# Tuning a minibinder against ribosome-binding factor A

The target is ribosome-binding factor A from Clostridia.

Target sequence: MAVIESEFKKALSEVISEMKDPRISGMTSVTRIEISRDLSCAKAYISVYDDEKKKKSTFETLAHAEHFIKNEIGSKISIRRLPEIRFIPDYSIEYGSRINELLKKV

Starting binder sequence: MEEVKRRLREFFEEYKDIFGLSEREFERLLRELYRIVERIEEEIDDELINDLILYKLNEFFKYN

Predicted structure:
């Protein structure tokens, strides 16, 4: 699984970059991929370093393009079953330090 | 505070469909977000509102 998750991560990053979609932030990174054992679902953790409007448009565009993105990945990697992709906001230590500090106060 | 909660709901409504939340899930997470903003003593702008929503969504989906 670790090898296929790494290959999936690379392929997803390439597809997002190749889309050149202006609604997707240029500061978008695929940080982690978790694929279910039966290959039915892939959780794709996405970090977006931009303002709130661009963050929203990025996740919206990725979600709406899931089918296209999935098929493009299928052309780049050899995988027994091509999973459905769920895009999840990622919360890095640096990205979330302000939130963590606020939540400790509350 | 009522204005902050109104904007929070508006922003979160947009994310509800993007992330495929049921009405029950949306209302539960929204109530949790309301409790958080009620205790924040700092000014709450749109960037913070959006970041709080994304934080809760990350937290929620980690355990799915």
């Amino acid at each position: 699984m670790a090898v296929i998750e790494s290959e999936f991560k690379k392929a997803l990053s390439e597809v997002i970059s190749e889309m050149k979609d202006p609604r997707i932030s240029g500061m978008t990174s695929v940080t982690r991929i978790e694929i279910s054992r039966d290959l039915s679902c892939a959780k794709a953790y996405i970090s977006v370093y931009d303002d709130e409007k661009k963050k929203k448009s990025t996740f919206e565009t990725l979600a709406h393009a899931e089918h296209f993105i999935k098929n493009e990945i299928g052309s780049k990697i050899s995988i027994r079953r091509l999973p459905e992709i769920r895009f999840i906001p990622d919360y890095s230590i640096e990205y979330g330090s302000r939130i963590n500090e606020l939540l400790k106060k509350v | 505070m009522e204005e902050v909660k109104r904007r929070l709901r508006e922003f979160f409504e947009e994310y509800k469909d993007i992330f495929g939340l049921s009405e029950r899930e949306f209302e539960r997470l929204l109530r949790e977000l309301y409790r958080i903003v009620e205790r924040i003593e700092e000014e709450i702008d749109d960037e913070l509102i959006n970041d709080l929503i994304l934080y809760k969504l990350n937290e929620f989906f980690k355990y799915n």

The structures and binding effects described here, however plausible, are computed predictions and have not been measured.

## 1. Y15Q

Problem: Does Y15Q, in the binder's first helix, make it a better binder in the model?

Solution: No, it is predicted to be a far worse one. Y15 rests against the target's K56, but with glutamine the complex cannot be modelled reliably. A broad aromatic ring probably covers the lysine's hydrocarbon stem in a way that a slim, polar side chain cannot. The starting design remains the running best.

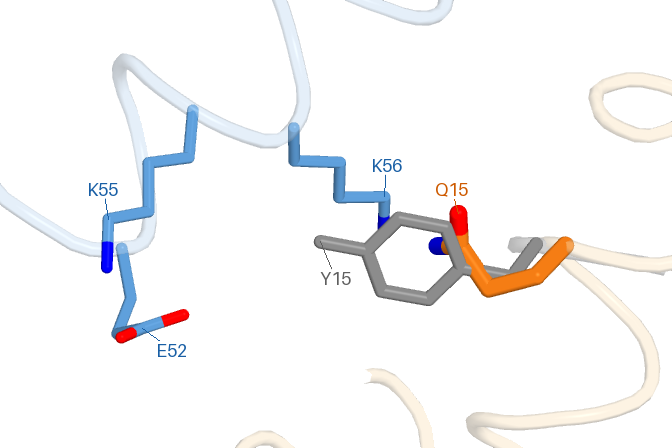
Y15Q near the target's E52, K55 and K56, with the old side chain in gray, the new one in orange and target residues in blue. In every panel, a dashed line is a polar contact in that particular model; the discussion ignores those that don't recur across predictions.

## 2. F11Y

Problem: Is predicted binding lost with F11Y, also in helix 1?

Solution: Yes, it declines. Either ring only grazes the target's E52. The visible change is in helix 3, where the binder's E47 loses its contact with target D51 and its hydrogen bond to the backbone of E52. The added hydroxyl may disturb how the helices sit, though its own contacts don't show how.

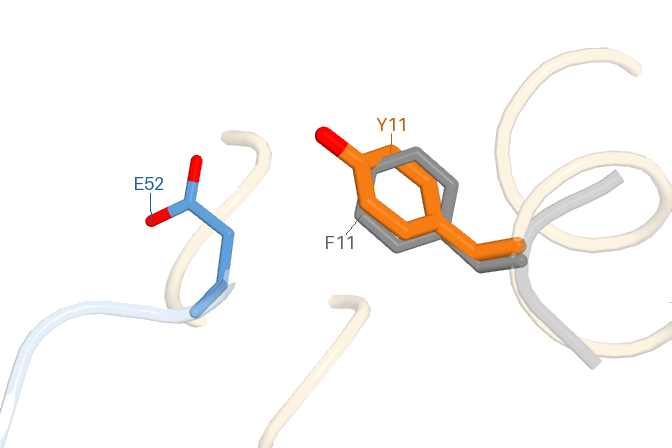
F11Y beside the target's E52.

## 3. L52M

Problem: True or false: the L52M variant, altered in helix 3, is predicted to bind less tightly than the running best.

Solution: False; computed binding is roughly equal. Leucine nestles against the target's I99, while methionine only brushes it, and the binder's D51 loses a hydrogen bond to target Y95. Another hydrophobic residue of similar size seems acceptable here, but with no gain, L52 stays.

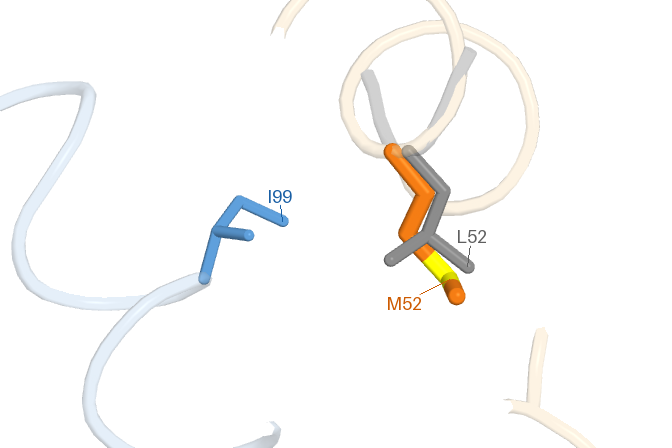
L52M beside the target's I99.

## 4. D51I

Problem: What consequence does D51I, in the binder's third helix, have for modelled binding?

Solution: It becomes weaker. The aspartate forms a salt bridge with the target's K55 and a hydrogen bond with Y95. Isoleucine can make neither, and leans on target Y95 and I99 instead. The binder's E47 also loses its backbone bond to target E52, while binder K62 gains a backbone bond to K43. The new contacts apparently don't repay the loss of the charge pair.

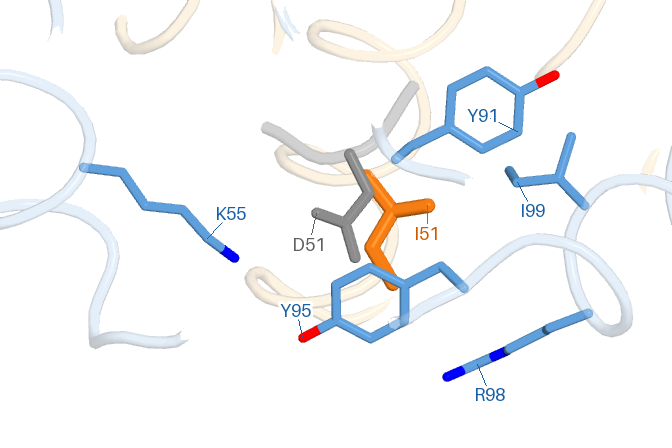
D51I among the target's K55, Y91, Y95, R98 and I99.

## 5. F61Y

Problem: Categorise the predicted effect of F61Y, near the end of helix 3: affinity-enhancing, affinity-reducing or affinity-neutral.

Solution: Affinity-reducing, by prediction. F61 lies against the target's R86 and I88, and its backbone hydrogen-bonds to K43. Tyrosine keeps the side-chain contacts but loses that bond, and the link from binder D51 to target Y95 goes too. The longer ring may push the binder's backbone out of position.

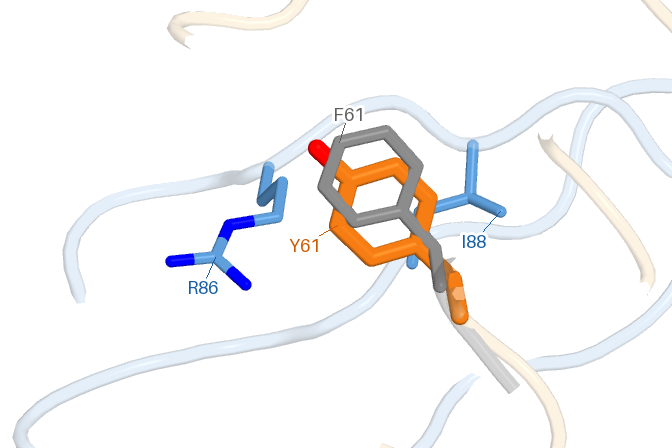
F61Y against the target's R86 and I88.

## 6. F61W

Problem: Does F61W, at the same position, make for a better binder in the model?

Solution: No, the prediction is far worse. Where phenylalanine fits against the target's R86 and I88, tryptophan leaves the binder without a trustworthy placement. Taken with the tyrosine result, this suggests that the target's strands leave little room for extra bulk.

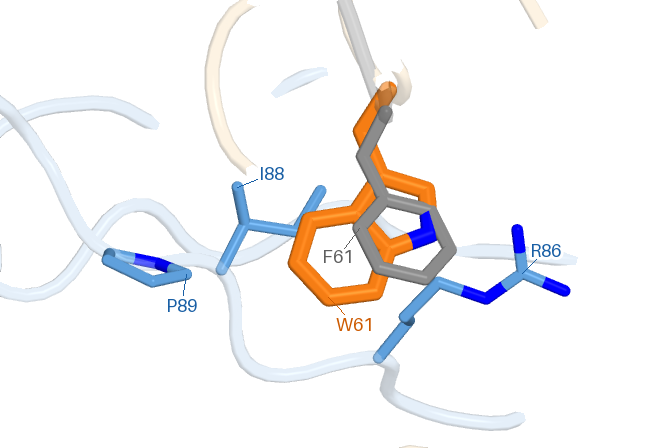
F61W near the target's R86, F87-flanking I88 and P89.

## 7. N50H

Problem: Is computed binding lost with N50H, in helix 3?

Solution: Yes, it drops. Asparagine and histidine both touch the target's E52, but a turn away, the binder's E47 loses its hold on target D51 and the E52 backbone. The larger ring may keep the start of this helix from settling close to the target.

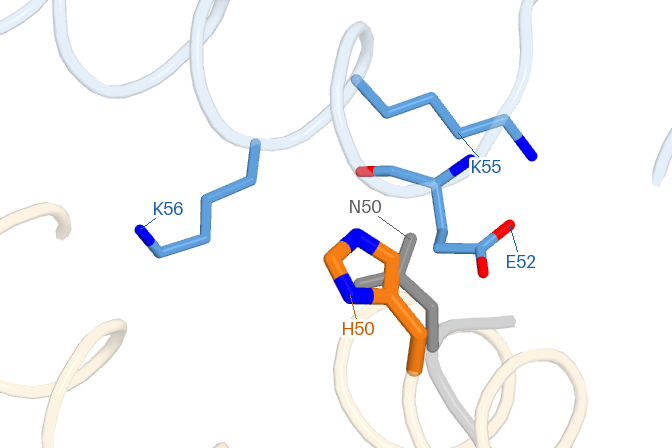
N50H near the target's E52, K55 and K56.

## 8. Y55H

Problem: True or false: the Y55H variant, altered midway along helix 3, is expected to bind less tightly than the running best.

Solution: True, it is predicted to bind less tightly. Tyrosine spans a hydrophobic patch formed by the target's Y91, I99 and L103, whereas histidine reaches only I99. The smaller, more polar ring probably leaves too much of that patch uncovered.

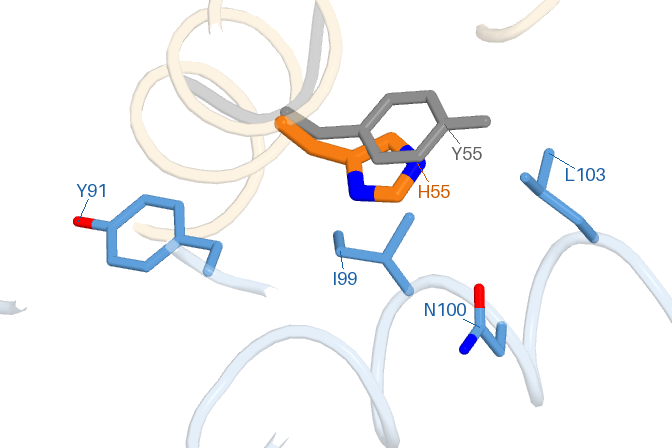
Y55H among the target's Y91, I99, N100 and L103.

## 9. Y15R

Problem: What consequence does Y15R, in helix 1, have for predicted binding?

Solution: It becomes much weaker, and no dependable bound arrangement emerges. Arginine would put a positive charge where tyrosine meets the target's positive K56. Repulsion may contribute, but neutral glutamine fares very badly too, so losing the ring is the likelier shared cause.

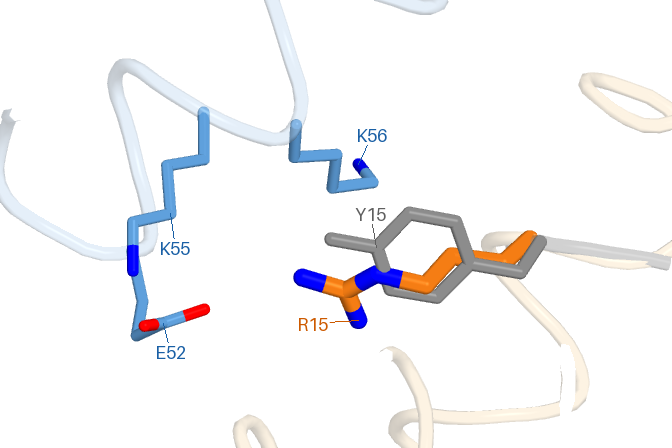
Y15R near the target's E52, K55 and K56.

## 10. L48F

Problem: Categorise L48F, early in helix 3, as the model sees it: affinity-enhancing, affinity-reducing or affinity-neutral.

Solution: It is computed to be affinity-reducing. Both side chains touch the target's L102, yet with phenylalanine the neighbouring binder residue, E47, comes away from target D51 and E52. The ring suits a hydrophobic partner chemically, but its bulk may shift this end of the helix.

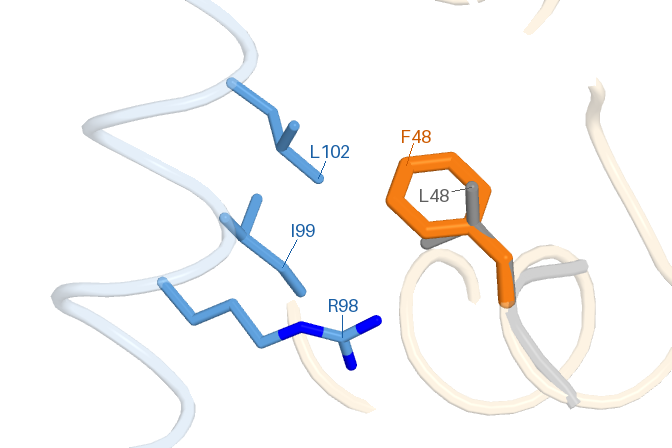
L48F near the target's R98, I99 and L102.

## 11. F61M

Problem: Does F61M, near the binder's C-terminus, make it a better binder in the model?

Solution: Yes, it is predicted to. Methionine gives up the side-chain contact with the target's R86 but keeps I88 and the backbone bond to K43. Nearby, binder K62 now meets target Y45 and bonds to K43 through its backbone, and binder N64 gains a backbone bond to R86. Binder D51 does lose its bond to target Y95.

A slim, flexible side chain probably lets the binder's tail settle onto the strands, which fits the poorer showing of the larger rings. F61M is carried forward in the new running best.

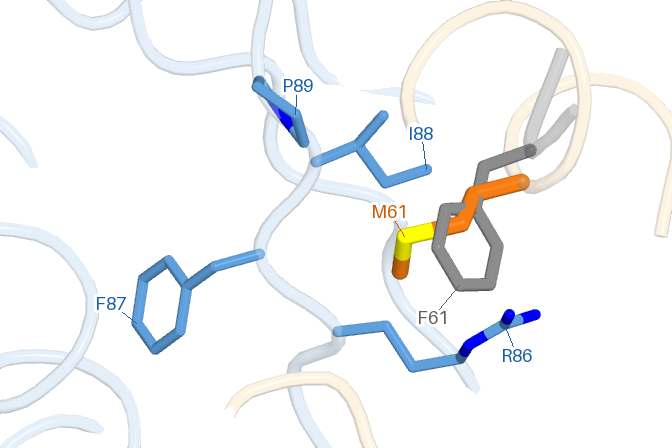
F61M beside the target's R86, F87, I88 and P89.

## 12. E47Q

Problem: Is predicted binding lost with E47Q, near the start of helix 3?

Solution: No, it's preserved. Glutamate touches the target's D51 and E52 and hydrogen-bonds to the E52 backbone, but it also brings like charges together. Glutamine only skims target D50 and E52, and a salt bridge from binder E42 to target K105 disappears. Relief from repulsion may roughly cancel the lost contacts. E47 stays.

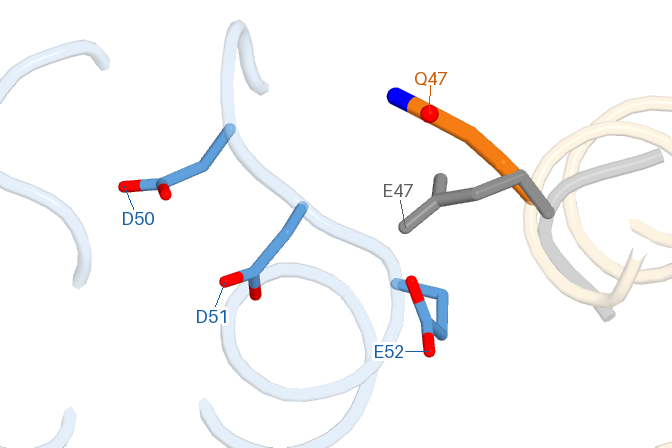
E47Q near the target's D50, D51 and E52.

## 13. I18L

Problem: True or false: the I18L variant, altered in helix 1, is modelled to bind less tightly than the running best.

Solution: True, predicted binding is far weaker. Isoleucine sits against the target's F59 and E60, and with leucine the model finds no convincing way to seat the binder. The two residues are isomers, so shape is the likely issue: isoleucine branches next to the backbone, leucine one carbon farther out.

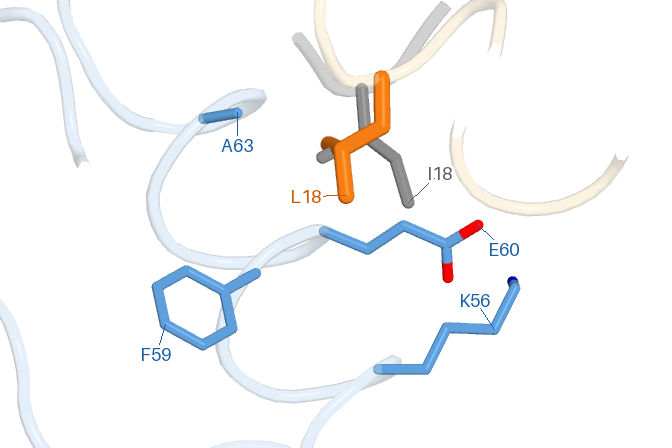
I18L among the target's K56, F59, E60 and A63.

## 14. D46N

Problem: What consequence does D46N, at the start of helix 3, have for computed binding?

Solution: It becomes stronger. The aspartate holds a negative charge close to the target's negative E52. Asparagine has nearly the same shape without the charge, and makes only glancing contact with E52. The gain therefore seems to come from removing repulsion. D46N joins F61M in the running best.

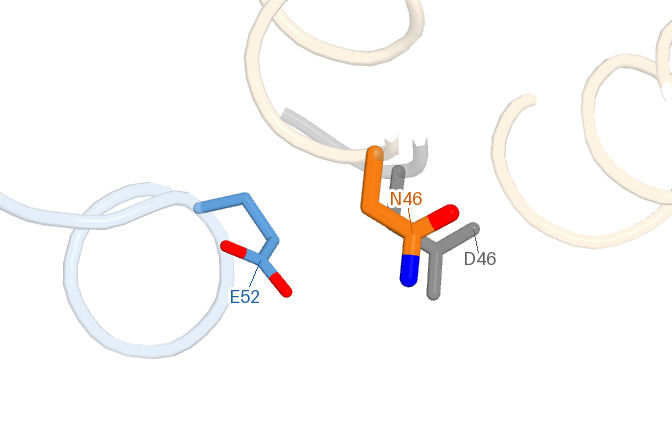
D46N beside the target's E52.

## 15. N50V

Problem: Categorise the expected effect of N50V, in helix 3: affinity-enhancing, affinity-reducing or affinity-neutral.

Solution: Affinity-enhancing, in the model. Valine keeps the contact with the target's E52, and the binder's N46 now sits more snugly against that residue. Binder Y15 gains a hydrogen bond to the backbone of target K56, though binder N58 loses touch with Y91. A compact, nonpolar side chain may fit along the glutamate's stem better than asparagine or the bulkier histidine. N50V is added to the running best.

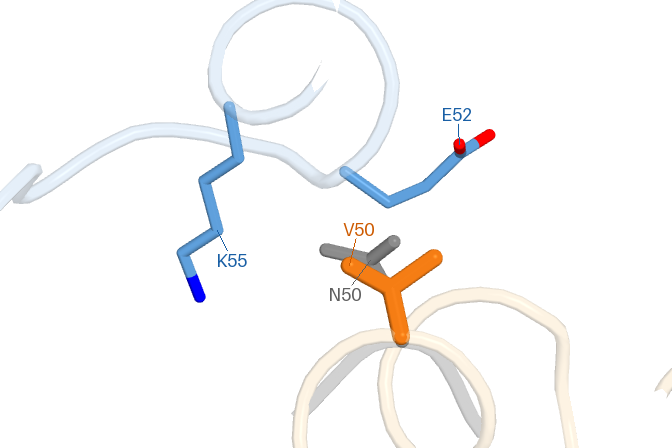
N50V near the target's E52 and K55.

## 16. N58I

Problem: Does N58I, later in helix 3, make this a better binder by prediction?

Solution: No, it is computed to be a far worse one. Asparagine hydrogen-bonds to the backbone of the target's P89. Isoleucine touches target P89, D90 and Y91 but cannot supply that bond. Binder L57 also parts from P89, and binder K62 from K43 and Y45. The hydrogen bond seems to position this whole end of the helix.

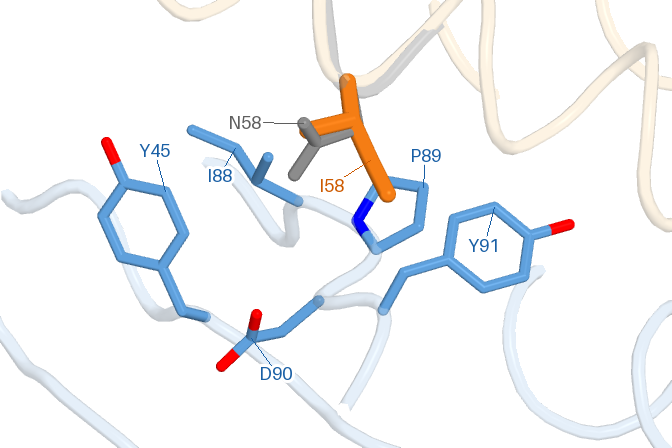
N58I near the target's Y45, I88, P89, D90 and Y91.

## 17. D51N

Problem: Is modelled binding lost with D51N, in the binder's third helix?

Solution: Yes, it declines. Asparagine rests against the target's Y95 but forfeits the salt bridge with K55. Binder F11 and N46 also slip from target E52, and binder E14 loses its salt bridge with K56. Isoleucine and the near-identical asparagine both do worse than aspartate, which points to the negative charge as the feature that matters.

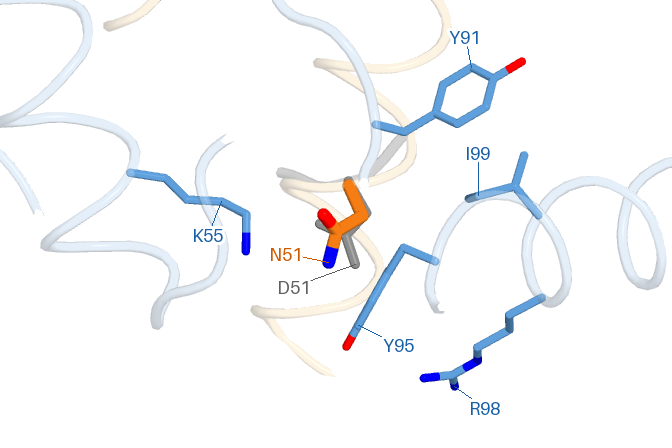
D51N among the target's K55, Y91, Y95, R98 and I99.

## 18. E14Q

Problem: True or false: the E14Q variant, altered in helix 1, is predicted to bind less tightly than the running best.

Solution: False; expected binding is about equal. Glutamine still lies against the target's K56 without the salt bridge, and binder N58 picks up a hydrogen bond to target D90. Either the bridge contributes little or the new bond offsets its loss. E14 is retained.

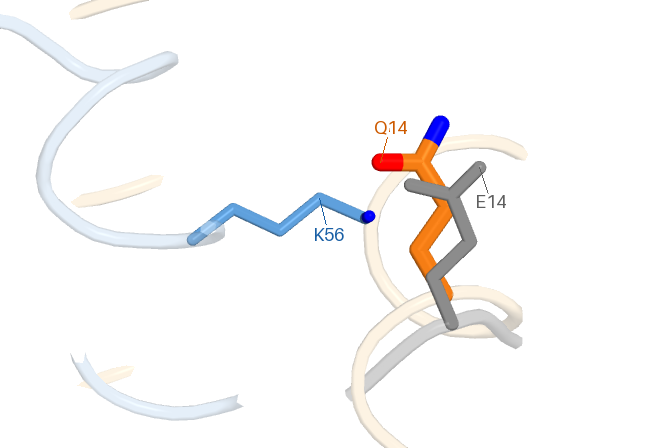
E14Q beside the target's K56.

## 19. R39N

Problem: What consequence does R39N, in helix 2, have for predicted binding?

Solution: Essentially none. Both the long, charged arginine and the short, neutral asparagine touch V106 at the target's C-terminus. Neither length nor charge seems important for this contact, and the swap is not kept.

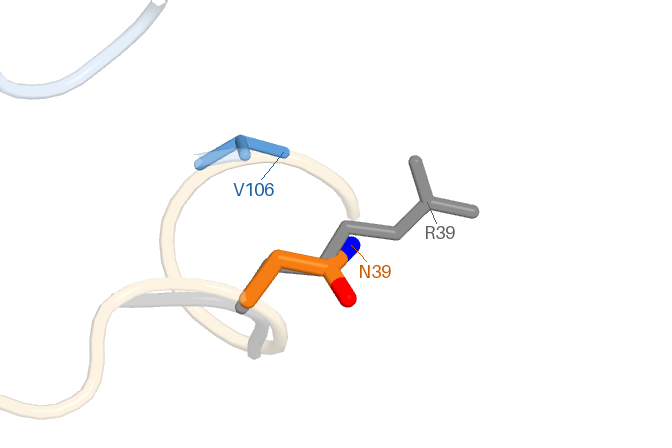
R39N beside the target's V106.

## What this target wants from a binder

The best design combines F61M, D46N and N50V, and is predicted to bind far better than the starting design, with a confidently modelled interface.

Final binder sequence: MEEVKRRLREFFEEYKDIFGLSEREFERLLRELYRIVERIEEEIDNELIVDLILYKLNEFMKYN

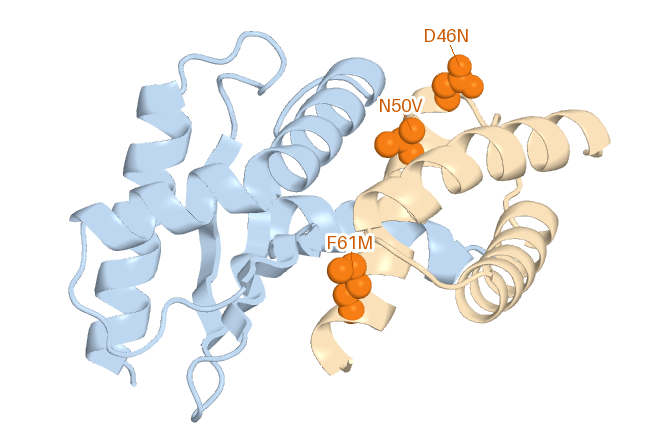
The final complex, with the target in pale blue, the binder in pale orange and the side chains that differ from the start as orange spheres.

The predictions favor an interface carried by the binder's first and third helices. In helix 1, keep the aromatic Y15 against target K56 and the precisely shaped I18 against F59 and E60. In helix 3, keep the broad ring of Y55 over target Y91, I99 and L103. Binder F19, L54 and L57 add hydrophobic contact around target F59 and P89, though no swap tests them.

The polar anchors the predictions favor are binder D51, whose charge pairs with target K55, and N58, which hydrogen-bonds to the P89 backbone. Near target E52, they prefer a neutral asparagine at binder position 46 and a compact valine at 50. Against target I88, they prefer a flexible methionine at 61.

Binder positions 14, 39, 47 and 52 each tolerate the one swap tried. The modelled results argue against larger rings at 11, 48, 50 and 61, against giving up the tyrosines at 15 and 55, and against trading either polar anchor for hydrophobic contact.